Side chains at the interface of a nanobody and a YjbQ family protein

The starting design is a 118-residue nanobody set against a YjbQ family protein from Eubacteriales. Nothing here has been measured: the structures and the effects on binding are all computed predictions.

Target sequence: MFEVIKLQTQHNRAIDVTPKIKEIIAGAGVTDGILTVSIPHTDAGLVIHSFWDPKGWDDSMEEIRRAFPSKVDYEQRTNNAHEAAAHSKAAFVGNVMSLIIKDGELLFGNSQGILFCEFNGPKNDREVHVNIM

Starting nanobody: QVKLEESGGGLVQAGGSLRLSCAASGSTSGLRVTGWFRQAPGKEREFVADINLYSDSTYYADSVKGRFTIYRDNYKNTVYLQMNSLKPEDTAVYYCNALDEKELKLYWGQGTQVTVSS

Predicted structure:
């Protein structure tokens, strides 16, 4: 089973995609299985993060920005420095994860959720690809 | 649905100040972040500043840091951009946007012109 979540994103912000993924699981009627989530983007990433305090998402996005600053000289010539930094952030963070479905739900700890991290943006046409096997 | 309306643009001399307003109306409970962007003729739209509506955490582009201040009014669903020490290179159409995290949708205003004369 394959589904696409379409979303619009703000410049350098993380977005909670957990509710849409849970809707897909419920709609699929799968009791136990494997869910793969991937994104077809070179300037965005996917992470599992704590959801107790969403301010922590902003903290993490800031720490990533500090680790991969836009003002460093990059060797690539086809993009501006902000885009080059976004490629590095995305490569470090990653763009795919596999998750376990048990008893019709994601097998998560109490505070886990899935963030789409926009390292560039804003973008109108971002996608999250969801496959359930 | 969310509607954003910018106001406060105009003509100002270099060194002057303007305050832009971004008023949100409609189903605003899902809005998490409001930002300001600008576009000069012949250039791509660029980030100026944004504010997290839950934490009041702010972030600024380097070109405006120290001159511009973004803040919100807790009671009016309005985000402001105070622009001080304006320069001719600040001349642009300024747009606000807002991210609705429930709908996964980004809303844009129609823009307000800021013109800084030397």
């Amino acid at each position: 089973m394959f589904e696409v979540i379409k979303l619009q994103t703000q410049h350098n912000r993380a977005i909670d995609v957990t509710p849409k993924i849970k809707e897909i699981i419920a709609g699929a009627g799968v009791t136990d299985g494997i869910l793969t989530v991937s994104i077809p983007h070179t300037d965005a990433g996917l992470v599992i993060h704590s959801f107790w305090d969403p301010k922590g998402w902003d903290d993490s996005m800031e720490e990533i920005r500090r680790a991969f600053p836009s003002k460093v000289d990059y060797e690539q010539r086809t993009n501006n420095a902000h885009e080059a930094a976004a490629h590095s952030k995305a490569a470090f963070v990653g763009n795919v994860m596999s998750l376990i479905i048990k008893d019709g739900e994601l097998l998560f700890g109490n505070s886990q959720g899935i963030l789409f991290c926009e390292f560039n943006g804003p973008k109108n046409d971002r996608e999250v690809h969801v496959n359930i096997m | 649905q969310v509607k954003l309306e910018e106001s406060g643009g105009g003509l100002v001399q270099a060194g002057g100040s303007l305050r832009l307003s971004c008023a949100a109306s409609g189903s605003t409970s899902g809005l998490r972040v409001t930002g300001w962007f600008r576009q000069a003729p012949g250039k791509e739209r660029e980030f100026v500043a944004d504010i997290n509506l839950y934490s009041d955490s702010t972030y600024y582009a380097d070109s405006v840091k120290g001159r511009f201040t973004i803040y919100r009014d807790n009671y009016k669903n309005t985000v402001y951009l105070q622009m001080n020490s304006l320069k001719p290179e600040d001349t642009a159409v300024y747009y606000c946007n807002a991210l609705d995290e429930k709908e996964l949708k980004l809303y844009w205003g129609q823009g307000t012109q800021v013109t800084v004369s030397s």

Residues are numbered sequentially along each chain, not by an antibody scheme. In the nanobody's CDR3, Leu104 and Leu106 use their backbones to hydrogen-bond to Gln8 on a target strand. Framework residues Phe37, Phe47 and Trp108 cover the target's loop residues Gln10, His11 and Pro122. In CDR2, Asp50 forms a salt bridge with target Arg13, and Asn52 hydrogen-bonds to Asp58 on a target helix. Each variant is built from and compared with the best design so far, called the reference.

1. The first variant combines S55T, S57H, N97D and L104R, and predicted binding worsens sharply. In the reference, Leu104 lies against target Leu7 and Lys20, and Asn97 hydrogen-bonds to target Gln10. Arginine would bring positive charge to a nonpolar contact beside a lysine, while aspartate would remove a hydrogen-bond donor. The variant cannot be placed reliably on the target, however, and no single mutation can be blamed.

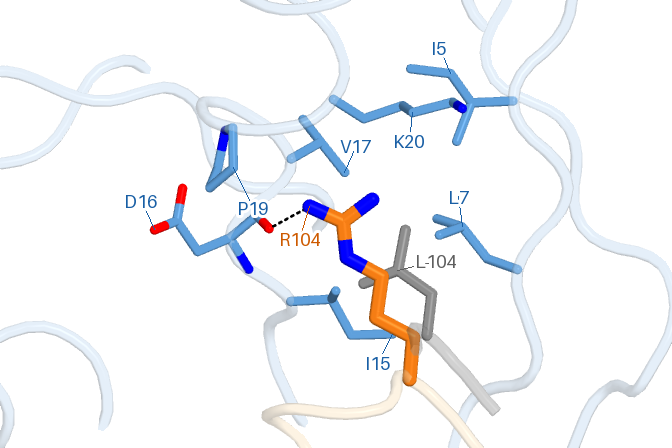
L104R near target Leu7, Ile15 and Lys20, with the old side chain in gray, the new one in orange and target residues in blue. Only one of the repeated predictions is pictured each time, with dashes for its possible hydrogen bonds; the text counts only contacts that most of the models share.

2. The set D50G, S55K, L99F and L106I is likely a major setback, and yields no dependable model of the complex. Glycine removes the salt bridge to target Arg13, and the new lysine would face the target's own Lys55. The CDR3 mutations also reshape two side chains that rest on target Gln10. Any of these could contribute.

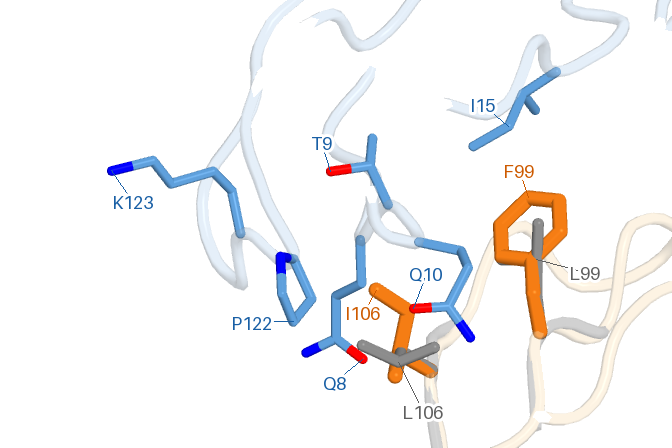
L106I and L99F, laid onto the reference pose, near target Gln8, Gln10, Ile15 and Pro122.

3. When D50W, Y59W, K105T and L106N are applied, binding should weaken greatly. The binding geometry becomes uncertain, so any explanation rests on the old contacts. Target Arg13 again loses its acidic partner, target Arg65 loses the tyrosine that hydrogen-bonds to it, and a polar amide replaces the leucine covering target Pro122. The nanobody's Lys105 only grazes target Gln8 and seems to have less to lose.

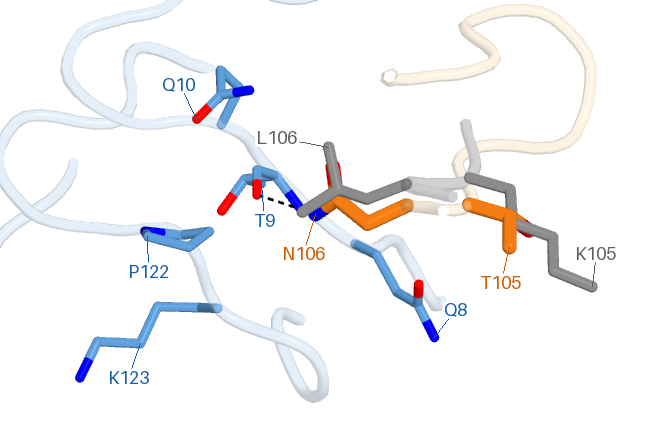
L106N and K105T beside target Gln8, Gln10 and Pro122.

4. With G35R and D50E, predicted affinity falls steeply, and no trustworthy arrangement emerges. Gly35 of CDR1 sits just within reach of target Gln10, where an arginine may not fit. Glutamate keeps the charge of Asp50, but its extra length could misalign the salt bridge to target Arg13. Keeping that charge is not enough in this pairing.

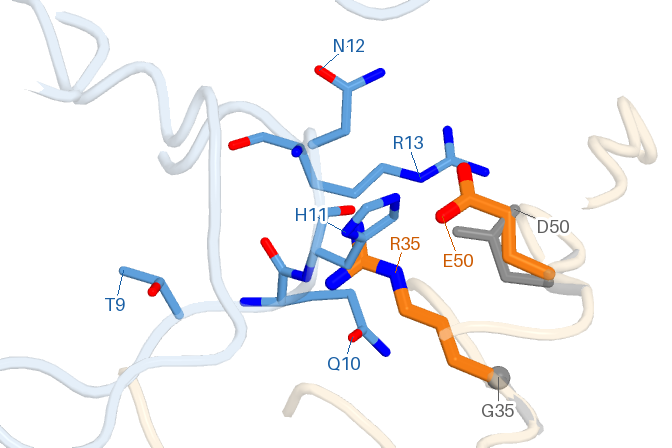
G35R and D50E, laid onto the reference pose, near target Gln10, His11 and Arg13.

5. Next comes N97H alone, and predicted binding holds. Histidine preserves this CDR3 position's hydrogen bond to target Gln10 and also leans against that residue. Nearby, Val33 gains a backbone hydrogen bond to Gln10 while Phe37 loses touch with it, and Leu106 trades packing against target Pro122 for target Gln8. The gains and losses appear to cancel, and the starting design remains the reference.

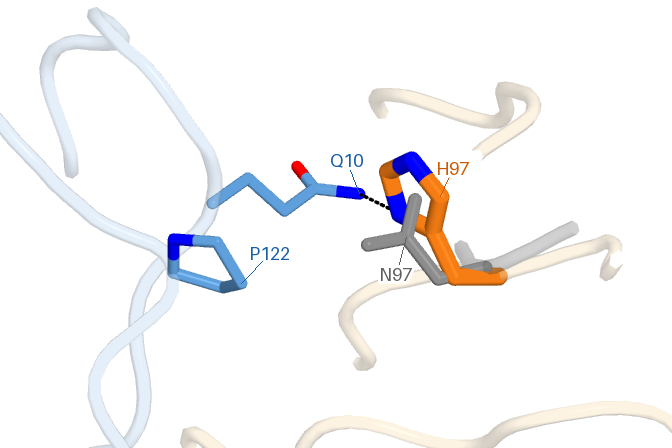
N97H with target Gln10 and Pro122.

6. The pair D50F and S55N is likely a large step backward, leaving the nanobody without a well-defined position. Phenylalanine cannot replace the salt bridge to target Arg13, and asparagine adds bulk beside target Lys55. Every replacement of Asp50 so far accompanies a severe loss, which suggests that it matters, although none is made alone.

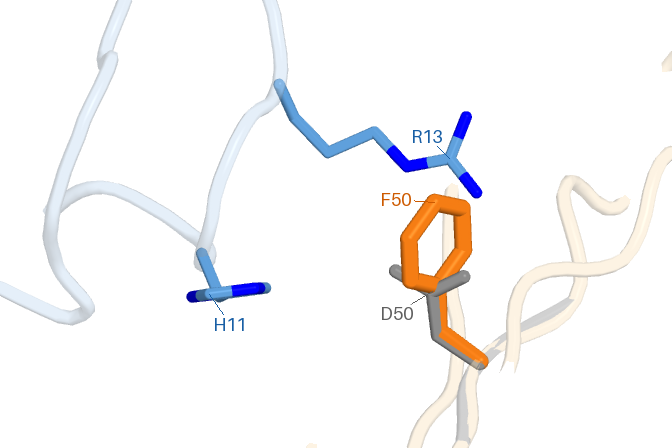
D50F, laid onto the reference pose, beside target His11 and Arg13.

7. When R32Y and S57R are applied, contact with the target should strengthen. In CDR1, Arg32 touches target Trp57 and hydrogen-bonds to the backbone of target Pro54; Tyr32 bonds to the backbone of target Ala14 instead. In CDR2, Ser57 scarcely reaches target Arg13, whereas Arg57 lies along target Asp58 and forms a salt bridge with target Asp59. The nanobody's Tyr59 also settles against Arg13. A long, basic side chain plausibly suits this acidic stretch, though either mutation could be responsible. The variant becomes the reference.

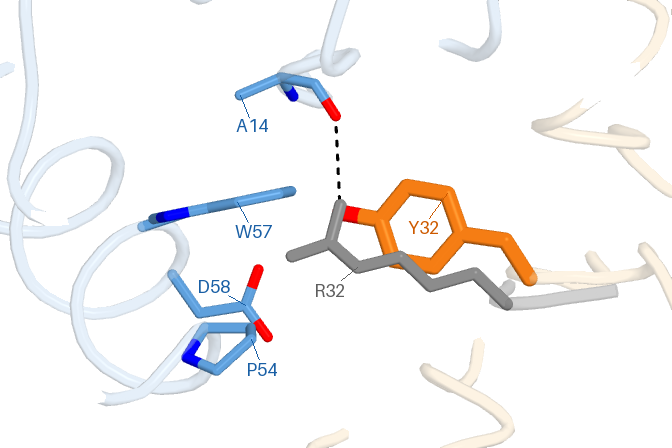
R32Y among target Ala14, Pro54, Trp57 and Asp58.

8. For the variant carrying S55T and Y59R, computed affinity drops a long way, and the complex cannot be modelled with confidence. The reference's Tyr59 rests against target Arg13 and hydrogen-bonds to the backbone of target Asp58. An arginine here may be repelled by the target's Arg13 and Arg65. S55T, which adds only a methyl group, is chemically the milder change.

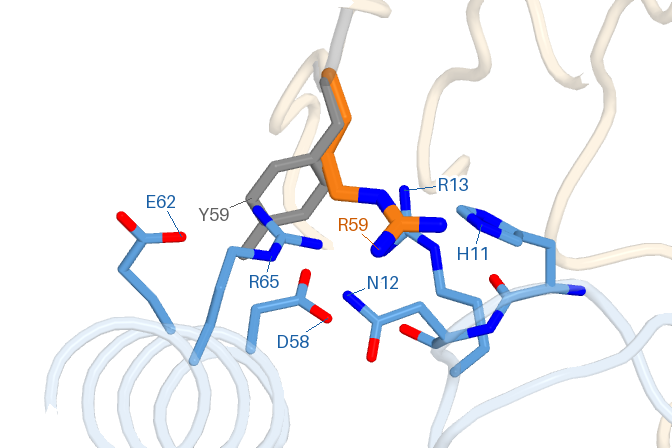
Y59R, laid onto the reference pose, near target Arg13, Asp58, Glu62 and Arg65.

9. Here the mutations are N52H and L104I, and predicted binding worsens severely. Histidine may not reproduce the hydrogen bond from Asn52 to target Asp58. Isoleucine branches closer to the main chain than leucine, which could disturb both the fit against target Leu7 and Lys20 and the backbone pairing with target Gln8. With no reliable structure for the variant, both explanations stay open.

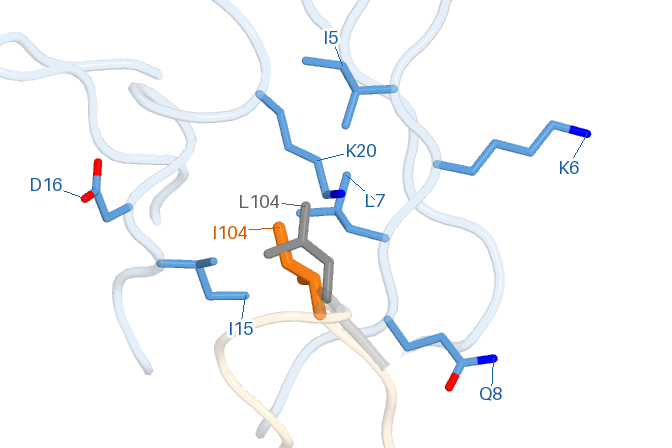
L104I near target Leu7, Gln8, Ile15 and Lys20.

10. R57H together with L99S is likely an improvement. His57 gives up the salt bridge to target Asp59 but stays against target Asp58, and it hydrogen-bonds to target Arg13 through both backbone and side chain. Ser99 largely withdraws from target Gln10 and Ile15, while Leu104 picks up contact with Ile15 and Tyr59 leaves Arg13. The histidine's new bonds offer a plausible explanation, though its effect is not isolated. Both mutations enter the reference.

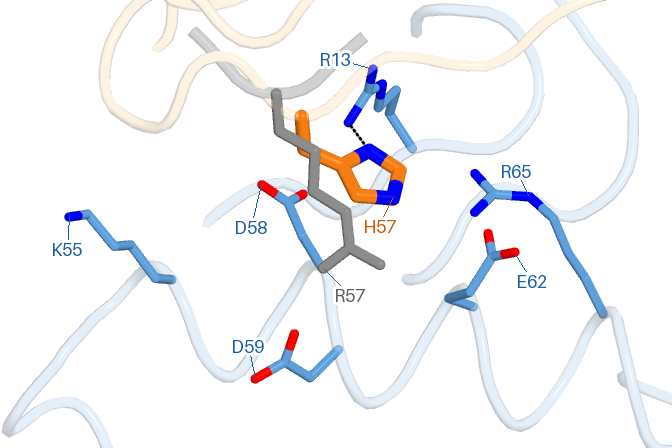
R57H with target Arg13, Asp58, Asp59 and Glu62.

11. The E101Q variant's predicted affinity is maintained. Glu101 of CDR3 only brushes target Ile15, whereas glutamine lies against both Ile15 and its neighbour Asp16. Removing a negative charge beside an aspartate looks favorable, yet the added contact brings no clear gain. The reference is unchanged.

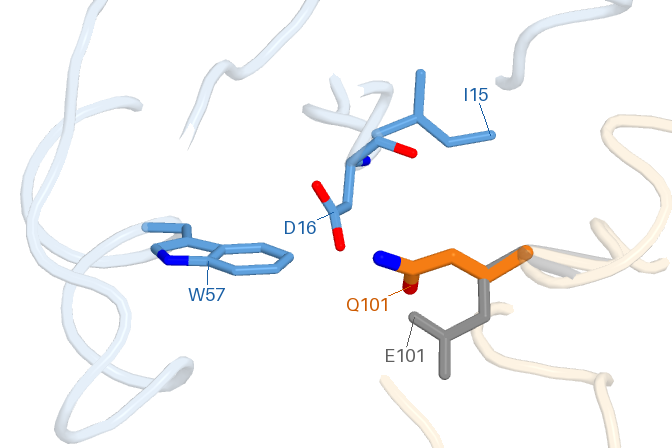
E101Q near target Ile15, Asp16 and Trp57.

12. When H57R and K102R are applied, binding should weaken. Arg57 recovers the salt bridge to target Asp59 but forfeits the hydrogen bonds to target Arg13, and Ser55 loses a hydrogen bond that it makes to target Asp58 in the reference. In CDR3, Lys102 has only a marginal contact with target Lys20, and Arg102 makes no lasting one. Read alongside variant 10, this suggests that histidine suits position 57 better than arginine, although K102R may contribute. The reference keeps His57 and Lys102.

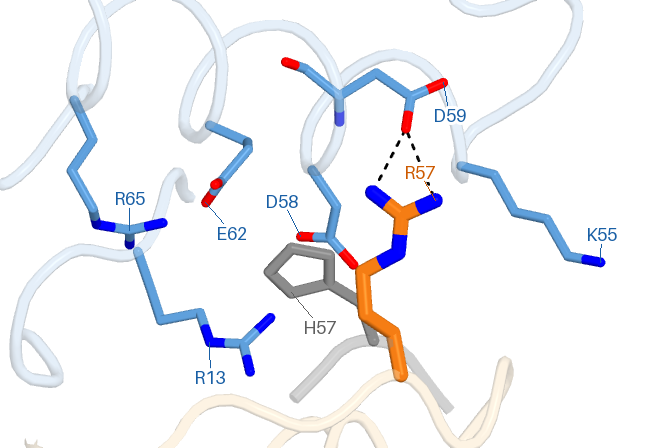
H57R with target Arg13, Asp58, Asp59 and Glu62.

13. The mutation considered next is T34I, and modelled binding holds steady. Thr34 of CDR1 hardly reaches target Gln10, and isoleucine finds no consistent partner. A position so little engaged presumably has little to gain or lose from this exchange, which is not kept.

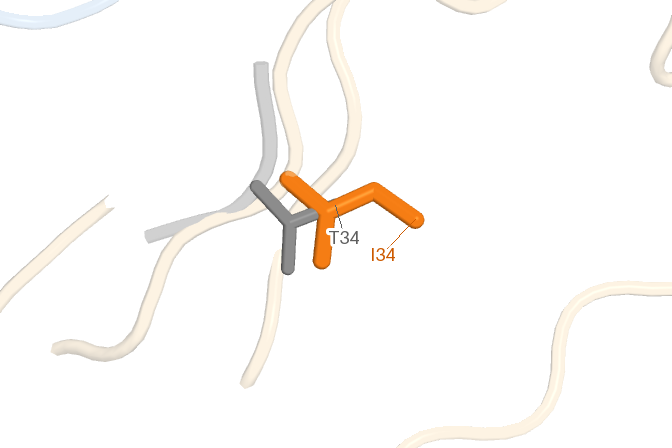
T34I, with no target residue close enough to be drawn.

14. S55T on its own is likely a wash. Threonine retains a hydroxyl, the hydrogen bond to target Asp58 and the contact with target Lys55, and it also reaches target Pro54. It is not adopted here, but its tolerance suggests that the losses in variants 1 and 8 owe more to the accompanying mutations.

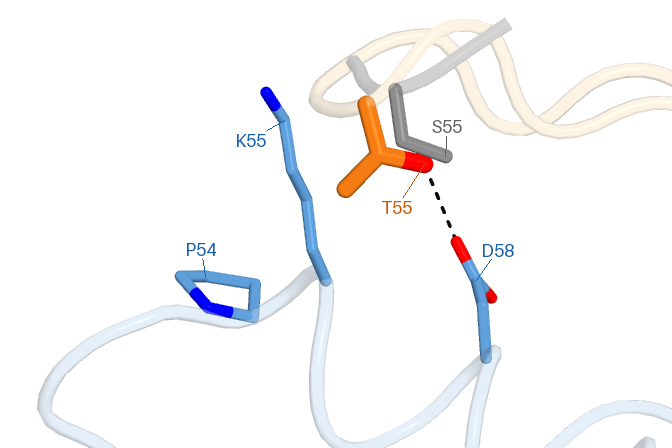
S55T beside target Pro54, Lys55 and Asp58.

15. When S55G and S99D are applied, the hold on the target should weaken drastically, and no credible placement is found. Glycine removes the hydroxyl that bonds to target Asp58 and may loosen CDR2. Aspartate would put a charge beside the nonpolar target Ile15, where shedding water is likely to be costly. Either could explain the loss.

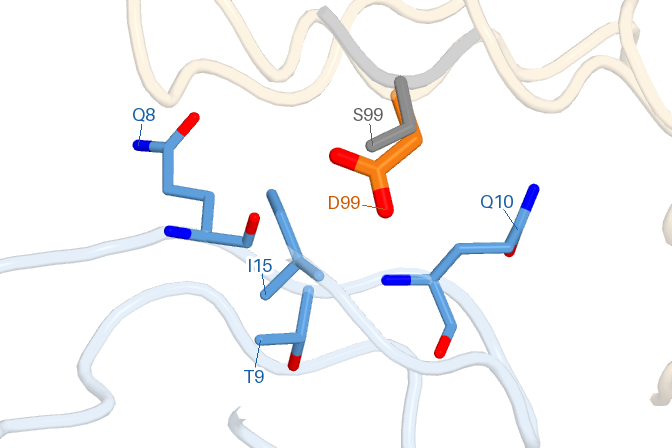
S99D, laid onto the reference pose, near target Gln8, Gln10 and Ile15.

16. With V33I, S55T, S99L and E101Q, predicted affinity increases. Ile33 of CDR1 keeps valine's contacts with target Gln10 and Arg13, and the restored Leu99 fits against target Ile15. Thr55 reaches target Pro54, and Gln101 meets target Asp16. Meanwhile, Leu104 leaves Ile15 and Leu106 leaves Gln10. Since S55T and E101Q are each neutral alone, the gain may come from added nonpolar bulk at positions 33 and 99, or from the combination. All four mutations are carried forward.

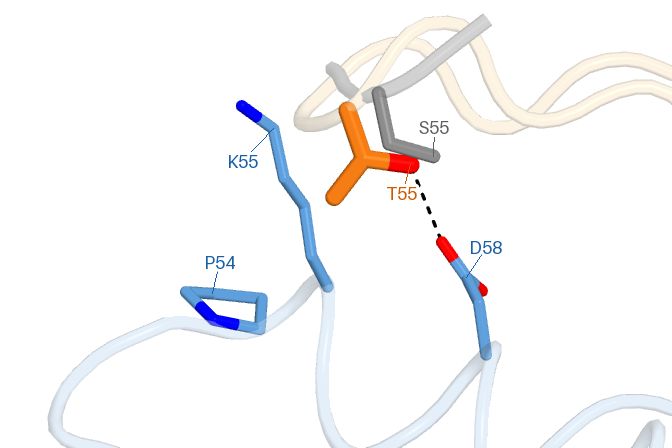
S55T with target Pro54, Lys55 and Asp58.

17. This variant carries the single mutation Y59Q, and predicted binding improves. In the reference, Tyr59 leans on target Arg65. Glutamine instead hydrogen-bonds to target Asn12 and to the backbone of target His11, while lying against target Arg13. Its flexible, uncharged amide can both donate and accept hydrogen bonds, which probably suits this polar loop. The gain belongs to this mutation alone, and it is kept.

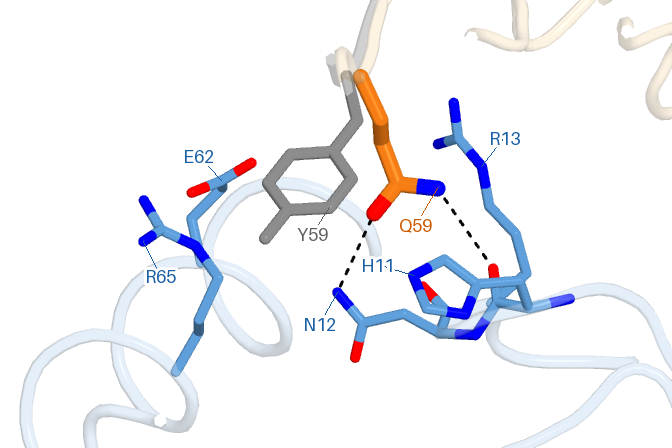
Y59Q among target His11, Asn12, Arg13 and Arg65.

Variant 17 is the best design overall, with a confidently modelled interface and predicted binding far better than at the start. It differs from the starting design by R32Y, V33I, S55T, S57H, Y59Q and E101Q.

Final nanobody: QVKLEESGGGLVQAGGSLRLSCAASGSTSGLYITGWFRQAPGKEREFVADINLYTDHTQYADSVKGRFTIYRDNYKNTVYLQMNSLKPEDTAVYYCNALDQKELKLYWGQGTQVTVSS

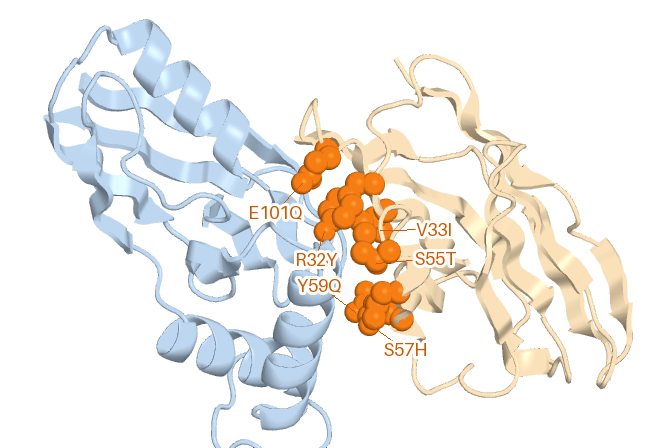
The final complex, with the target in pale blue, the nanobody in pale orange and the side chains that differ from the start as orange spheres.

The predictions favor a binder that surrounds the target segment from Gln10 to Ala14 with well-placed polar partners. Target Arg13 is central, receiving a salt bridge from Asp50, hydrogen bonds from His57 and close contact from Ile33 and Gln59. A neutral amide at position 59, bonding to target His11 and Asn12, is the best-supported single gain. Tyr32 bonds to the backbone of target Ala14, and either asparagine or histidine at position 97 serves target Gln10. On the target helix, Asp58 takes hydrogen bonds from Asn52 and a small hydroxyl side chain at position 55, while Glu62 gains one from His57.

Around this polar core, the favored design keeps leucines at positions 99, 104 and 106 against the target's Ile15, Leu7, Lys20 and Gln8, with the backbone bonds to Gln8 intact. Its framework aromatics cover target Gln10, His11 and Pro122, and its Asp62 pairs with target Lys71, although no variant tests these positions.

The warnings are less certain, because each comes from mutations made in combination. The predictions disfavor variants that replace Asp50, Asn52 or Leu104, crowd Gly35, or strip the hydroxyl from position 55. They also argue against placing a positive charge at position 59, near the target's arginines, or a negative charge at position 99, beside target Ile15.